# Shaping an antibody Fv against a bacterial polyhydroxyalkanoic acid system protein

The target is a polyhydroxyalkanoic acid system protein from bacteria.

Target sequence: MRIERNYKASQQEAIQKIDSFLDELMKRDFPGGVVVKEPTKSWSGNTMDFSFKLKKGLISTKIAGDIQVENGKIIMNSDLPGLVKTFVSEDKISDVIGQQIDSLFGTKNG

Starting antibody Fv: VH: QVQLVQSGAEVKKPGASVKVSCKAFGYTFTKAAIHWVRQAPGQGLEWVGWIIPEDGNTNYAQKFQGRVTMTRDTSISTAYMELSRLRSDDTAVYYCARKKNGPNYLDIWGQGTMVTVSS VL: DIQMTQSPSSVSASVGDRVTIACRASESIGKELNWYQQRPGKAPQLLIYAASKLQSGVPSRFSGSGSGTDFTLTINSLQPEDFATYYCQQLDVTGSTFGGGTKLEIK

A model of the two together, with the target as the first chain:
Amino acid sequence: MRIERNYKASQQEAIQKIDSFLDELMKRDFPGGVVVKEPTKSWSGNTMDFSFKLKKGLISTKIAGDIQVENGKIIMNSDLPGLVKTFVSEDKISDVIGQQIDSLFGTKNG
Amino acid sequence: QVQLVQSGAEVKKPGASVKVSCKAFGYTFTKAAIHWVRQAPGQGLEWVGWIIPEDGNTNYAQKFQGRVTMTRDTSISTAYMELSRLRSDDTAVYYCARKKNGPNYLDIWGQGTMVTVSS
Amino acid sequence: DIQMTQSPSSVSASVGDRVTIACRASESIGKELNWYQQRPGKAPQLLIYAASKLQSGVPSRFSGSGSGTDFTLTINSLQPEDFATYYCQQLDVTGSTFGGGTKLEIK
């Protein structure tokens, strides 16, 4: 899965917003009994590597990827595990995440 | 043509095991899940579990935990369900059904496999 | 486990009638509810998914509605070929539950 979004802010401001967004996302309780466990993030320049486990009941799967914060553009990559792709539309996931990223900067992209 | 073709009817004694096969045709086997659903004579549909052929992950209904094993062989596009320690109330038609990636419904069903457990 | 309660368990109706079948989930499932038709001796066939969306090839006399916990399947202008058993289904990553079924008999 690859998501690209444009934004209007400084690159440093965008990095801070993305970092805070993922901290909050990893602490949220999700509806339907979904929990996030074992969150990690690591910055290398303007690229953040992330991982976490999604758990519902006895089902658990690891999500991992990276977010690149370029000047005026955010690029997220994640190879979704088969379990996630099986039960959730990849297009729907992309749309939701893209809208969440857009909302960090007070604008809708598109 | 997308279809699921199941193995033939089985007659078993209580305490035995049965292994039902489900061969997929006309689609990429690793791009969908296989669900197993059973139906006792004159009764409703009962979900047994699913397998994800891509990685072999499984999930079983609590009622079948410890007695059911679902496997697959991706080289021949075939899913399997094995039920052990059979008892008379396991007598049912066993269906395999496809769940495409994304949407949460079963769009293609196998023809069913009758498993009869009698002494 | 989510319980799916389906009612009535059977209904007898005439050709041309409107029939409504109810399905109730023990907890909210949003719109993640499917309806299947099973004719005698045959495998089930998908009719409706996501509560209200018709599968390709399904006649327009079938409709579904509802969200949360309460769902209905409606058959307008019942036809002889609609004699079958109907099942609602919840399905997610943790598993699936079917309703007990509704047997539709033509008078």

All structures and binding outcomes described here are computed predictions, and none is measured.

## The heavy chain along the target's helix

What happens when H:Asn101, in CDR-H3, changes to Phe? The variant comes out behind in the prediction, so the starting design remains the baseline, the best design so far. (H: and L: mark the antibody's heavy and light chains, each numbered sequentially; residues without a prefix are the target's.)

H:Asn101 rests against Lys85 and Thr86 on a target helix and hydrogen-bonds to Thr86. With Phe, the complex has no reliably predicted arrangement. A Phe side chain cannot supply that hydrogen bond, which may be the cost.

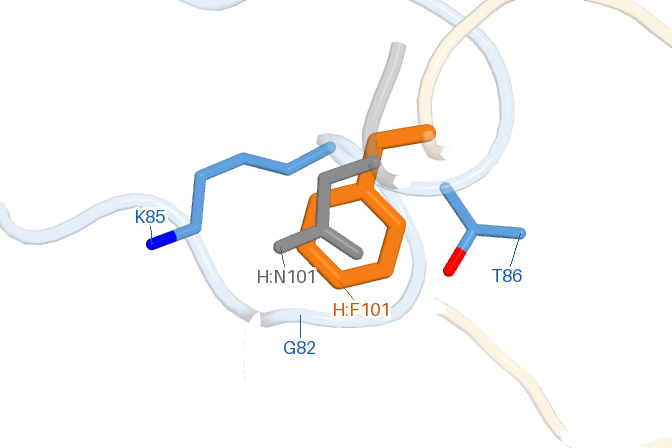
H:Asn101 to Phe, with the old side chain in gray, the new one in orange and the target's Gly82, Lys85 and Thr86 in blue. These views use one predicted model apiece and draw its polar contacts as dashes; the text counts only contacts that most of the models share.

How does changing H:Ile52 to Asp, in CDR-H2, turn out? It also falls behind in the prediction. The isoleucine lies against the target's Leu83 and Thr86, while the variant cannot be placed with confidence. A likely reason is that a carboxylate gives up water reluctantly and gets little in return beside a leucine.

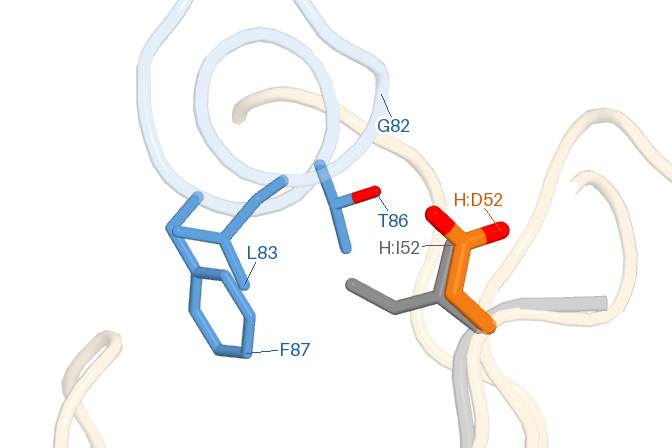
H:Ile52 to Asp, with the variant laid onto the earlier design's pose, near the target's Gly82, Leu83, Thr86 and Phe87.

What about H:Glu54 to Ala, in the same loop? The prediction puts it behind the baseline. The glutamate forms a salt bridge with the target's Lys85, and alanine has neither the reach nor a polar group to replace it. That loss is a plausible cause, though the variant's pose is too uncertain to confirm it.

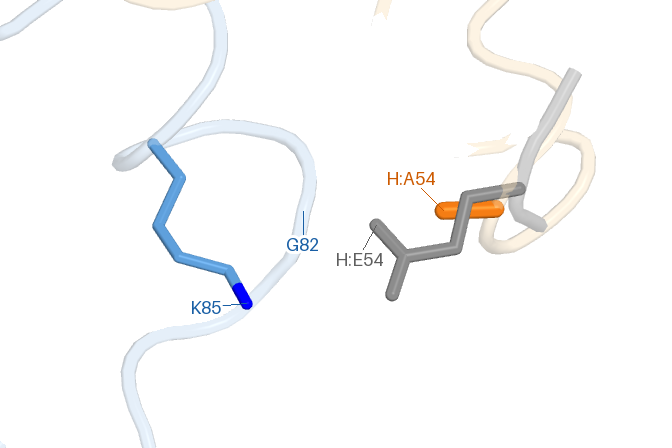
H:Glu54 to Ala beside the target's Gly82 and Lys85.

Where does changing H:Lys99 to His, in CDR-H3, leave the design? It comes out ahead in the prediction and becomes the baseline. Like lysine, histidine hydrogen-bonds to the backbone of the target's Thr86 and sits against Thr86 and Phe87. Elsewhere, H:Asn104 gains close contact with Phe87, while H:Ile52 loses touch with Leu83.

Since the contacts at the changed position are the same, they do not explain the gain. Perhaps a compact, mostly neutral ring does the job more cheaply than a flexible, charged chain.

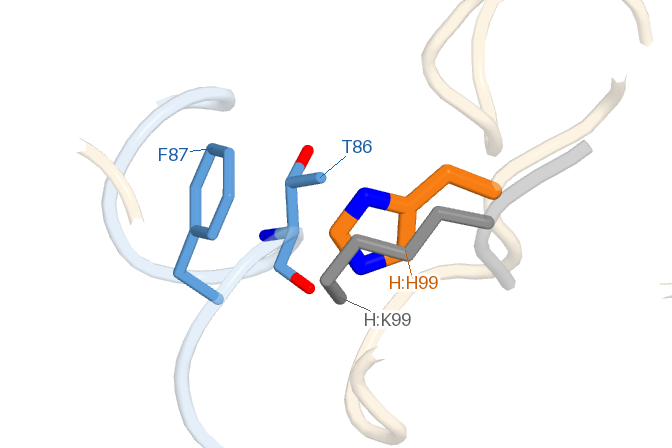
H:Lys99 to His beside the target's Thr86 and Phe87.

With H:His99 carried forward, what does H:Asn101 to Ile do? This variant lands behind in the prediction. Isoleucine still touches the target's Thr86 but gives up the hydrogen bond to it and the contact with Lys85. The neighbors suffer too: H:His99 loses its bond to the Thr86 backbone, and H:Gly102 loses its backbone bonds to Lys85 and Thr86. As with Phe, the result suggests that a hydrogen-bonding side chain here helps seat the loop.

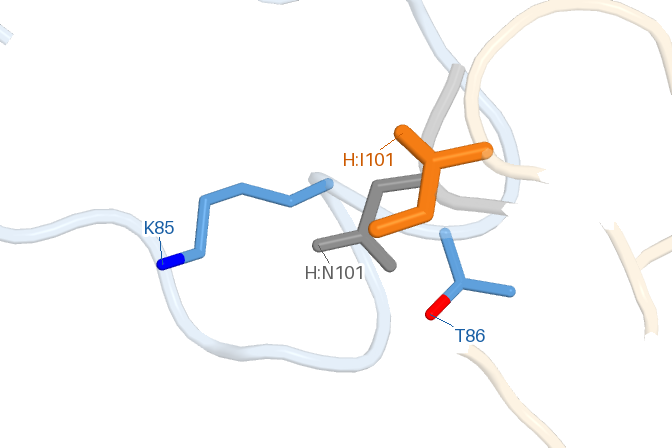
H:Asn101 to Ile next to the target's Lys85 and Thr86.

## Around the target's Ile59, Ser60 and Phe87

What follows from changing H:Asn57 to Gln in CDR-H2? The design moves ahead in the prediction, and H:Gln57 joins H:His99 in the baseline. Asparagine has no consistent contact with the target, whereas glutamine hydrogen-bonds to the backbone of Ser60, on a strand. The extra methylene probably brings the amide within reach. In the same loop, H:Ile52 regains Leu83 and H:Glu54 gains a hydrogen bond to the Gly82 backbone.

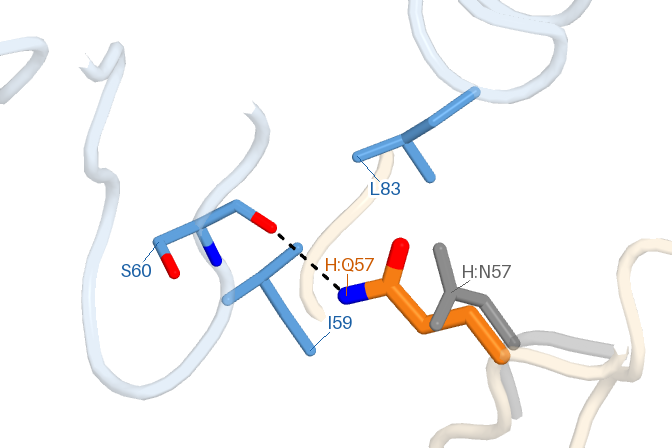
H:Asn57 to Gln with the target's Ile59, Ser60 and Leu83.

How does CDR-H3 respond to changing H:Asn104 to Tyr? The variant comes out far behind in the prediction. Tyrosine keeps asparagine's hydrogen bond to the backbone of the target's Phe87 and still lies against that residue. However, H:Asn101 loses its bond to Thr86, and L:Leu91 loses contact with Phe87. The larger ring may preserve its own contacts by displacing those around it.

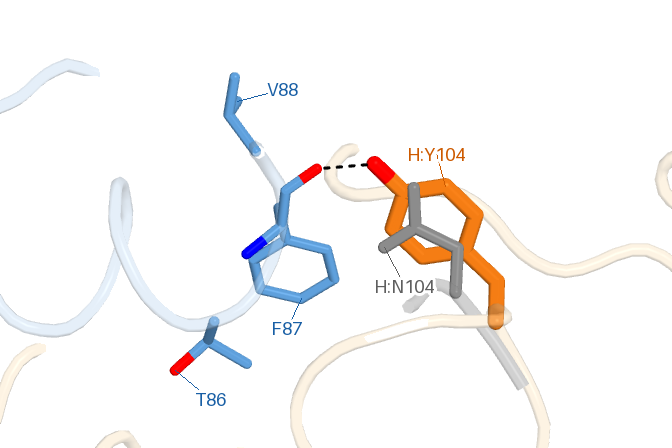
H:Asn104 to Tyr near the target's Thr86, Phe87 and Val88.

What is the effect of H:Asn59 to Val, in CDR-H2? It trails the baseline in the prediction. Either side chain sits against the target's Ile59, so the contacts offer no explanation. Pairing a hydrophobic target residue with a more hydrophobic partner does not guarantee a gain.

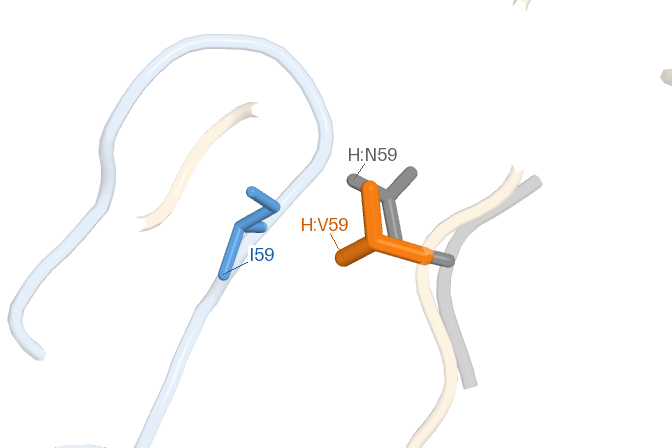
H:Asn59 to Val beside the target's Ile59.

And if H:Gly102, in CDR-H3, changes to Tyr? The prediction is about level, and the baseline keeps glycine. The glycine backbone hydrogen-bonds to the backbones of the target's Lys85 and Thr86. Tyrosine retains the Thr86 bond, drops the Lys85 bond and spreads over Phe87, Val88 and Ser89. Meanwhile, H:Asn101 loses its Lys85 contact and Thr86 bond, and L:Leu91 parts from Phe87. The gains and losses appear to cancel.

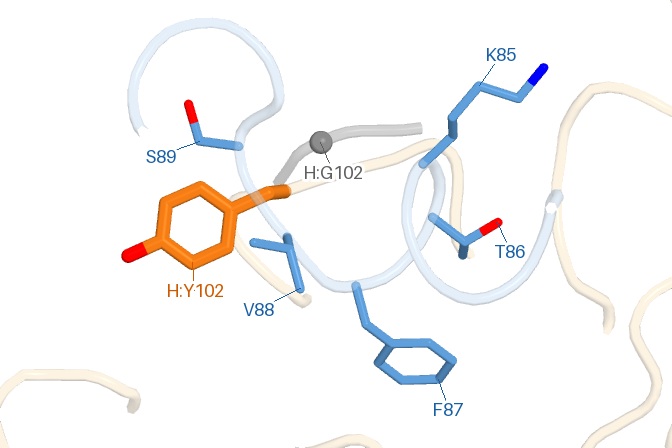
H:Gly102 to Tyr along the target's Lys85, Thr86, Phe87, Val88 and Ser89.

In CDR-L3, how does L:Val93 to Ile compare? It finishes behind in the prediction. Valine touches the target's Lys56, Leu83 and Phe87, and isoleucine keeps Leu83 and Phe87 but trades Lys56 for Ile59. The added bulk may fit less well, although this exchange alone does not clearly account for the result.

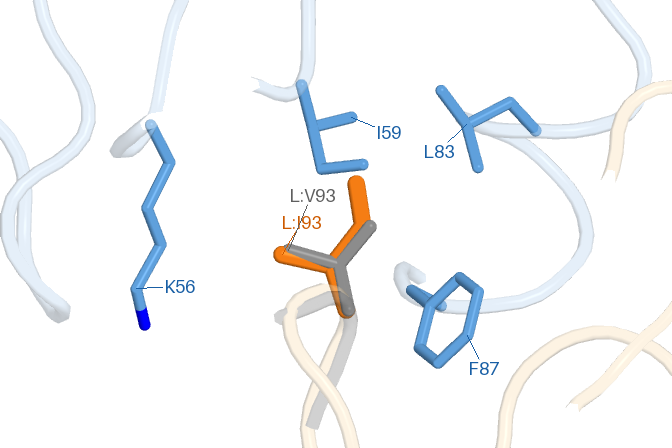
L:Val93 to Ile among the target's Lys56, Ile59, Leu83 and Phe87.

What does the prediction make of H:Asn104 to Asp? It places the variant far behind. Asparagine hydrogen-bonds to the backbone of the target's Phe87 and nestles against that residue, but with aspartate no dependable pose emerges. The side chains are nearly the same shape, which points to chemistry: aspartate lacks the amide's hydrogen-bond donor and would bring a negative charge close to a hydrophobic ring.

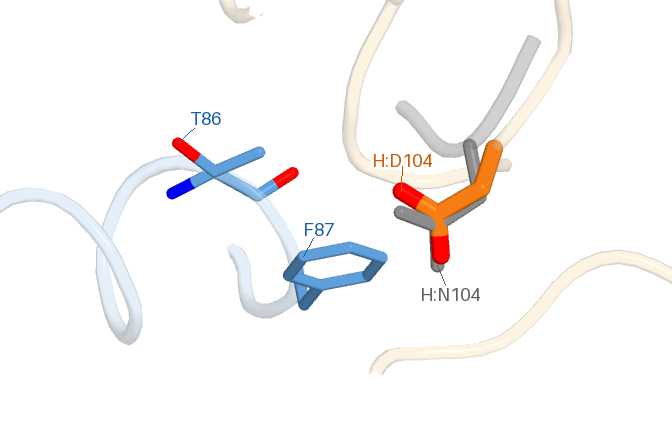
H:Asn104 to Asp beside the target's Thr86 and Phe87.

## The target's lysines and their neighbors

What comes of changing H:Glu54 to Lys? The design slips behind in the prediction. In this baseline, glutamate bonds to the backbone of the target's Gly82 and forms a salt bridge with Lys85. Lysine does neither, and it sets a positive charge near Lys85. Repulsion may contribute, but alanine also trails here, so the shared problem is probably the loss of glutamate's polar contacts.

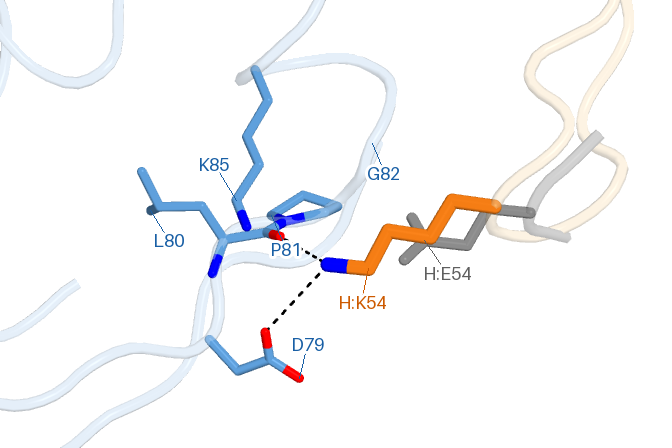
H:Glu54 to Lys near the target's Asp79, Leu80, Pro81, Gly82 and Lys85.

How does L:Asp92 to Asn fare in CDR-L3? It comes out behind the baseline in the prediction. Aspartate forms a salt bridge with the target's Lys56, whereas asparagine only grazes Phe87. L:Val93 also loses contact with Lys56, and the bridge between H:Glu54 and Lys85 disappears. With size almost unchanged, the negative charge seems to be what matters.

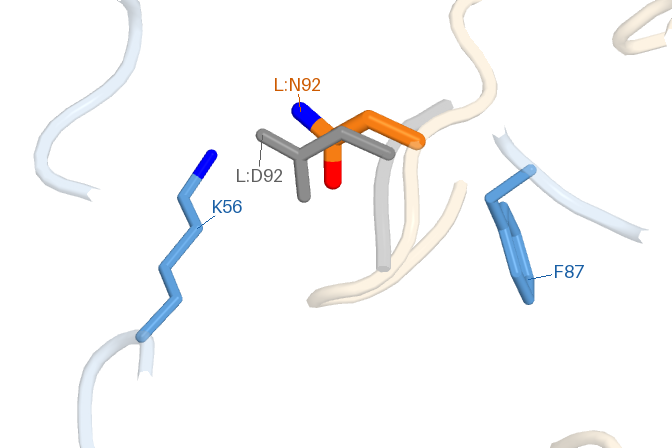
L:Asp92 to Asn with the target's Lys56 and Phe87.

What if H:His99 changes to Tyr? In the prediction, the variant drops far behind. Histidine fits against the target's Thr86 and Phe87 and bonds to the Thr86 backbone, while the tyrosine variant has no trustworthy placement. A ring alone is evidently not enough. Tyrosine is longer than histidine and stiffer than lysine, so it may be unable to put its donor in the same spot.

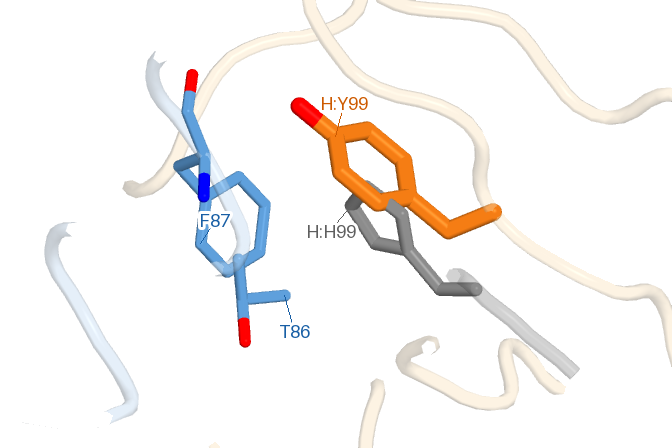
H:His99 to Tyr next to the target's Thr86 and Phe87.

Where does H:Asn101 to Trp land? It comes out ahead in the prediction and enters the baseline alongside H:Gln57 and H:His99. Tryptophan keeps the contacts with the target's Lys85 and Thr86, including the hydrogen bond to Thr86, and extends to Gly82. The salt bridge from H:Glu54 to Lys85 is lost, so that bridge appears dispensable in this setting.

Unlike Phe and Ile, tryptophan has a side-chain NH, which probably lets it add surface while preserving the hydrogen bond. The comparison is imperfect, since those variants come from earlier baselines.

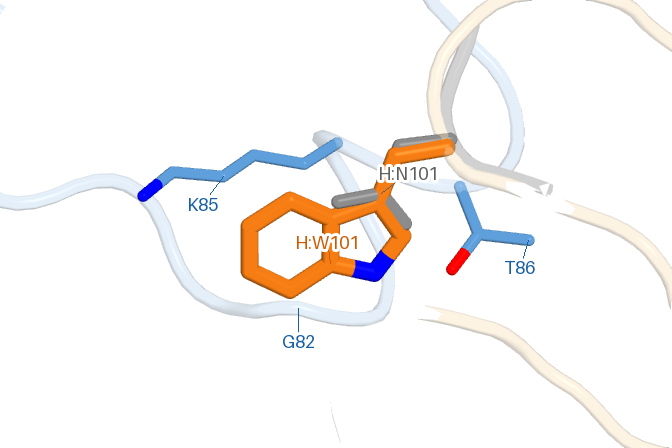
H:Asn101 to Trp beside the target's Gly82, Lys85 and Thr86.

On this baseline, what does L:Asp92 to Gln bring? The prediction leaves it far behind. The salt bridge to the target's Lys56 gives way to a faint contact with Phe87. Across the interface, H:Trp50 loses touch with Ile59, and H:Gly102 loses its backbone bond to Thr86. Both neutral amides trail aspartate, which strengthens the inference that its charge helps position the whole Fv.

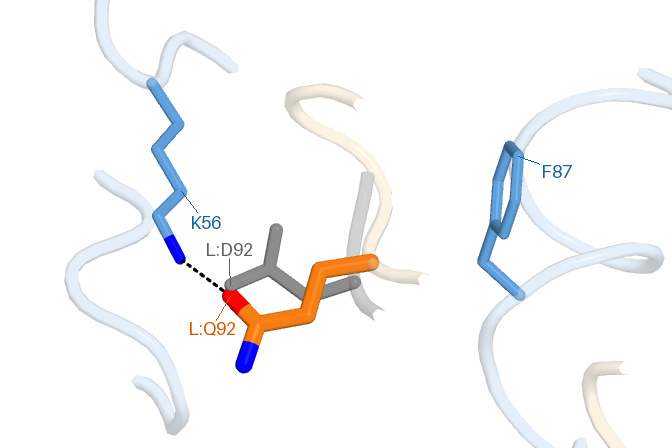
L:Asp92 to Gln near the target's Lys56 and Phe87.

## CDR-H3 at the end of the target's helix

How does H:Asn104 to Asp turn out with H:Trp101 present? Once again it is far behind in the prediction. Asparagine's backbone bond and close contact with the target's Phe87 give way to a complex that cannot be modelled with confidence. The nearby tryptophan apparently does not compensate for replacing a neutral donor with a charged acceptor.

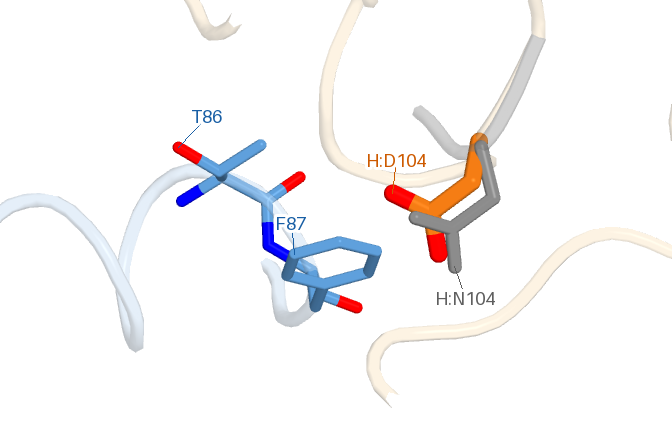
H:Asn104 to Asp, with the variant laid onto the earlier design's pose, beside the target's Thr86 and Phe87.

What happens when H:Gly102 changes to Ser? The variant falls far behind in the prediction. Glycine's backbone bonds to the target's Lys85 and Thr86 vanish, and serine merely brushes Ser89. H:Trp101 loses its contacts with Gly82 and Lys85 and its bond to Thr86, although H:Glu54 recovers its salt bridge to Lys85.

Size alone cannot explain this, because tyrosine comes out level on an earlier baseline. Adding a side chain may disturb the loop in both cases, with only tyrosine making enough new contact to compensate.

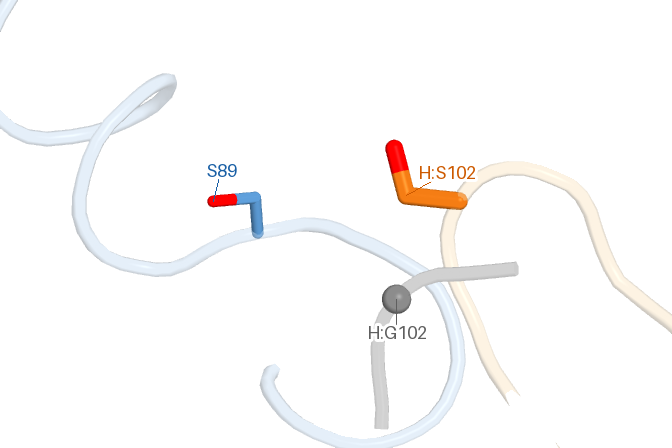
H:Gly102 to Ser, with the old binder laid onto the new pose, near the target's Ser89.

## The interface as a whole

The best design overall carries H:Asn57 to Gln, H:Lys99 to His and H:Asn101 to Trp. It comes out far ahead of the starting design in the prediction, and its interface is modelled with confidence.

Final antibody Fv: VH: QVQLVQSGAEVKKPGASVKVSCKAFGYTFTKAAIHWVRQAPGQGLEWVGWIIPEDGQTNYAQKFQGRVTMTRDTSISTAYMELSRLRSDDTAVYYCARHKWGPNYLDIWGQGTMVTVSS VL: DIQMTQSPSSVSASVGDRVTIACRASESIGKELNWYQQRPGKAPQLLIYAASKLQSGVPSRFSGSGSGTDFTLTINSLQPEDFATYYCQQLDVTGSTFGGGTKLEIK

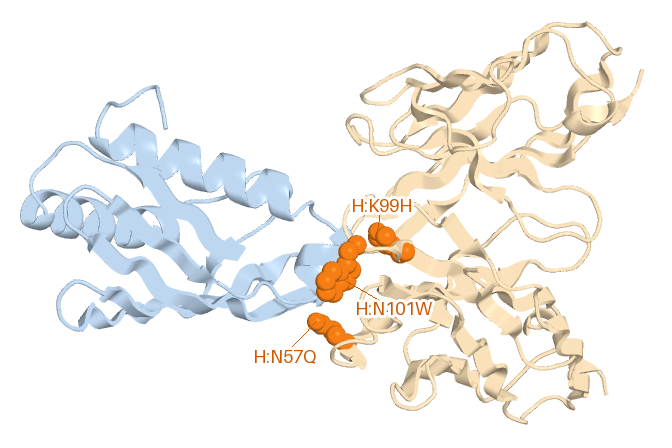
The whole final complex, with the target in pale blue, the binder in pale orange and the side chains that differ from the start as orange spheres.

The predictions favor a binder whose CDR-H3 hydrogen-bonds to the end of the target's helix, at Lys85, Thr86 and Phe87. That means a compact donor ring at H:His99, a broad ring that can also hydrogen-bond at H:Trp101, a closely approaching backbone at H:Gly102 and a small neutral amide at H:Asn104. Hydrophobic side chains at H:Trp50, H:Ile52, L:Leu91 and L:Val93 together cover the target's Ile59, Leu83 and Phe87, though H:Trp50 and L:Leu91 are never varied.

Around this core, the predictions favor a negative charge at L:Asp92 facing Lys56, an amide long enough to reach the Ser60 backbone at H:Gln57, and H:Glu54 beside the Gly82 backbone. They also prefer H:Asn59 to valine, for no evident reason.

They disfavor aspartate in place of H:Ile52 or H:Asn104, tyrosine in place of H:His99 or H:Asn104, and serine in place of H:Gly102. They also count against neutralizing L:Asp92, removing or reversing the charge of H:Glu54, enlarging L:Val93 and using a side chain that cannot hydrogen-bond where H:Trp101 sits. The changes that come out ahead in the prediction all keep or add a hydrogen bond to the target at the changed position.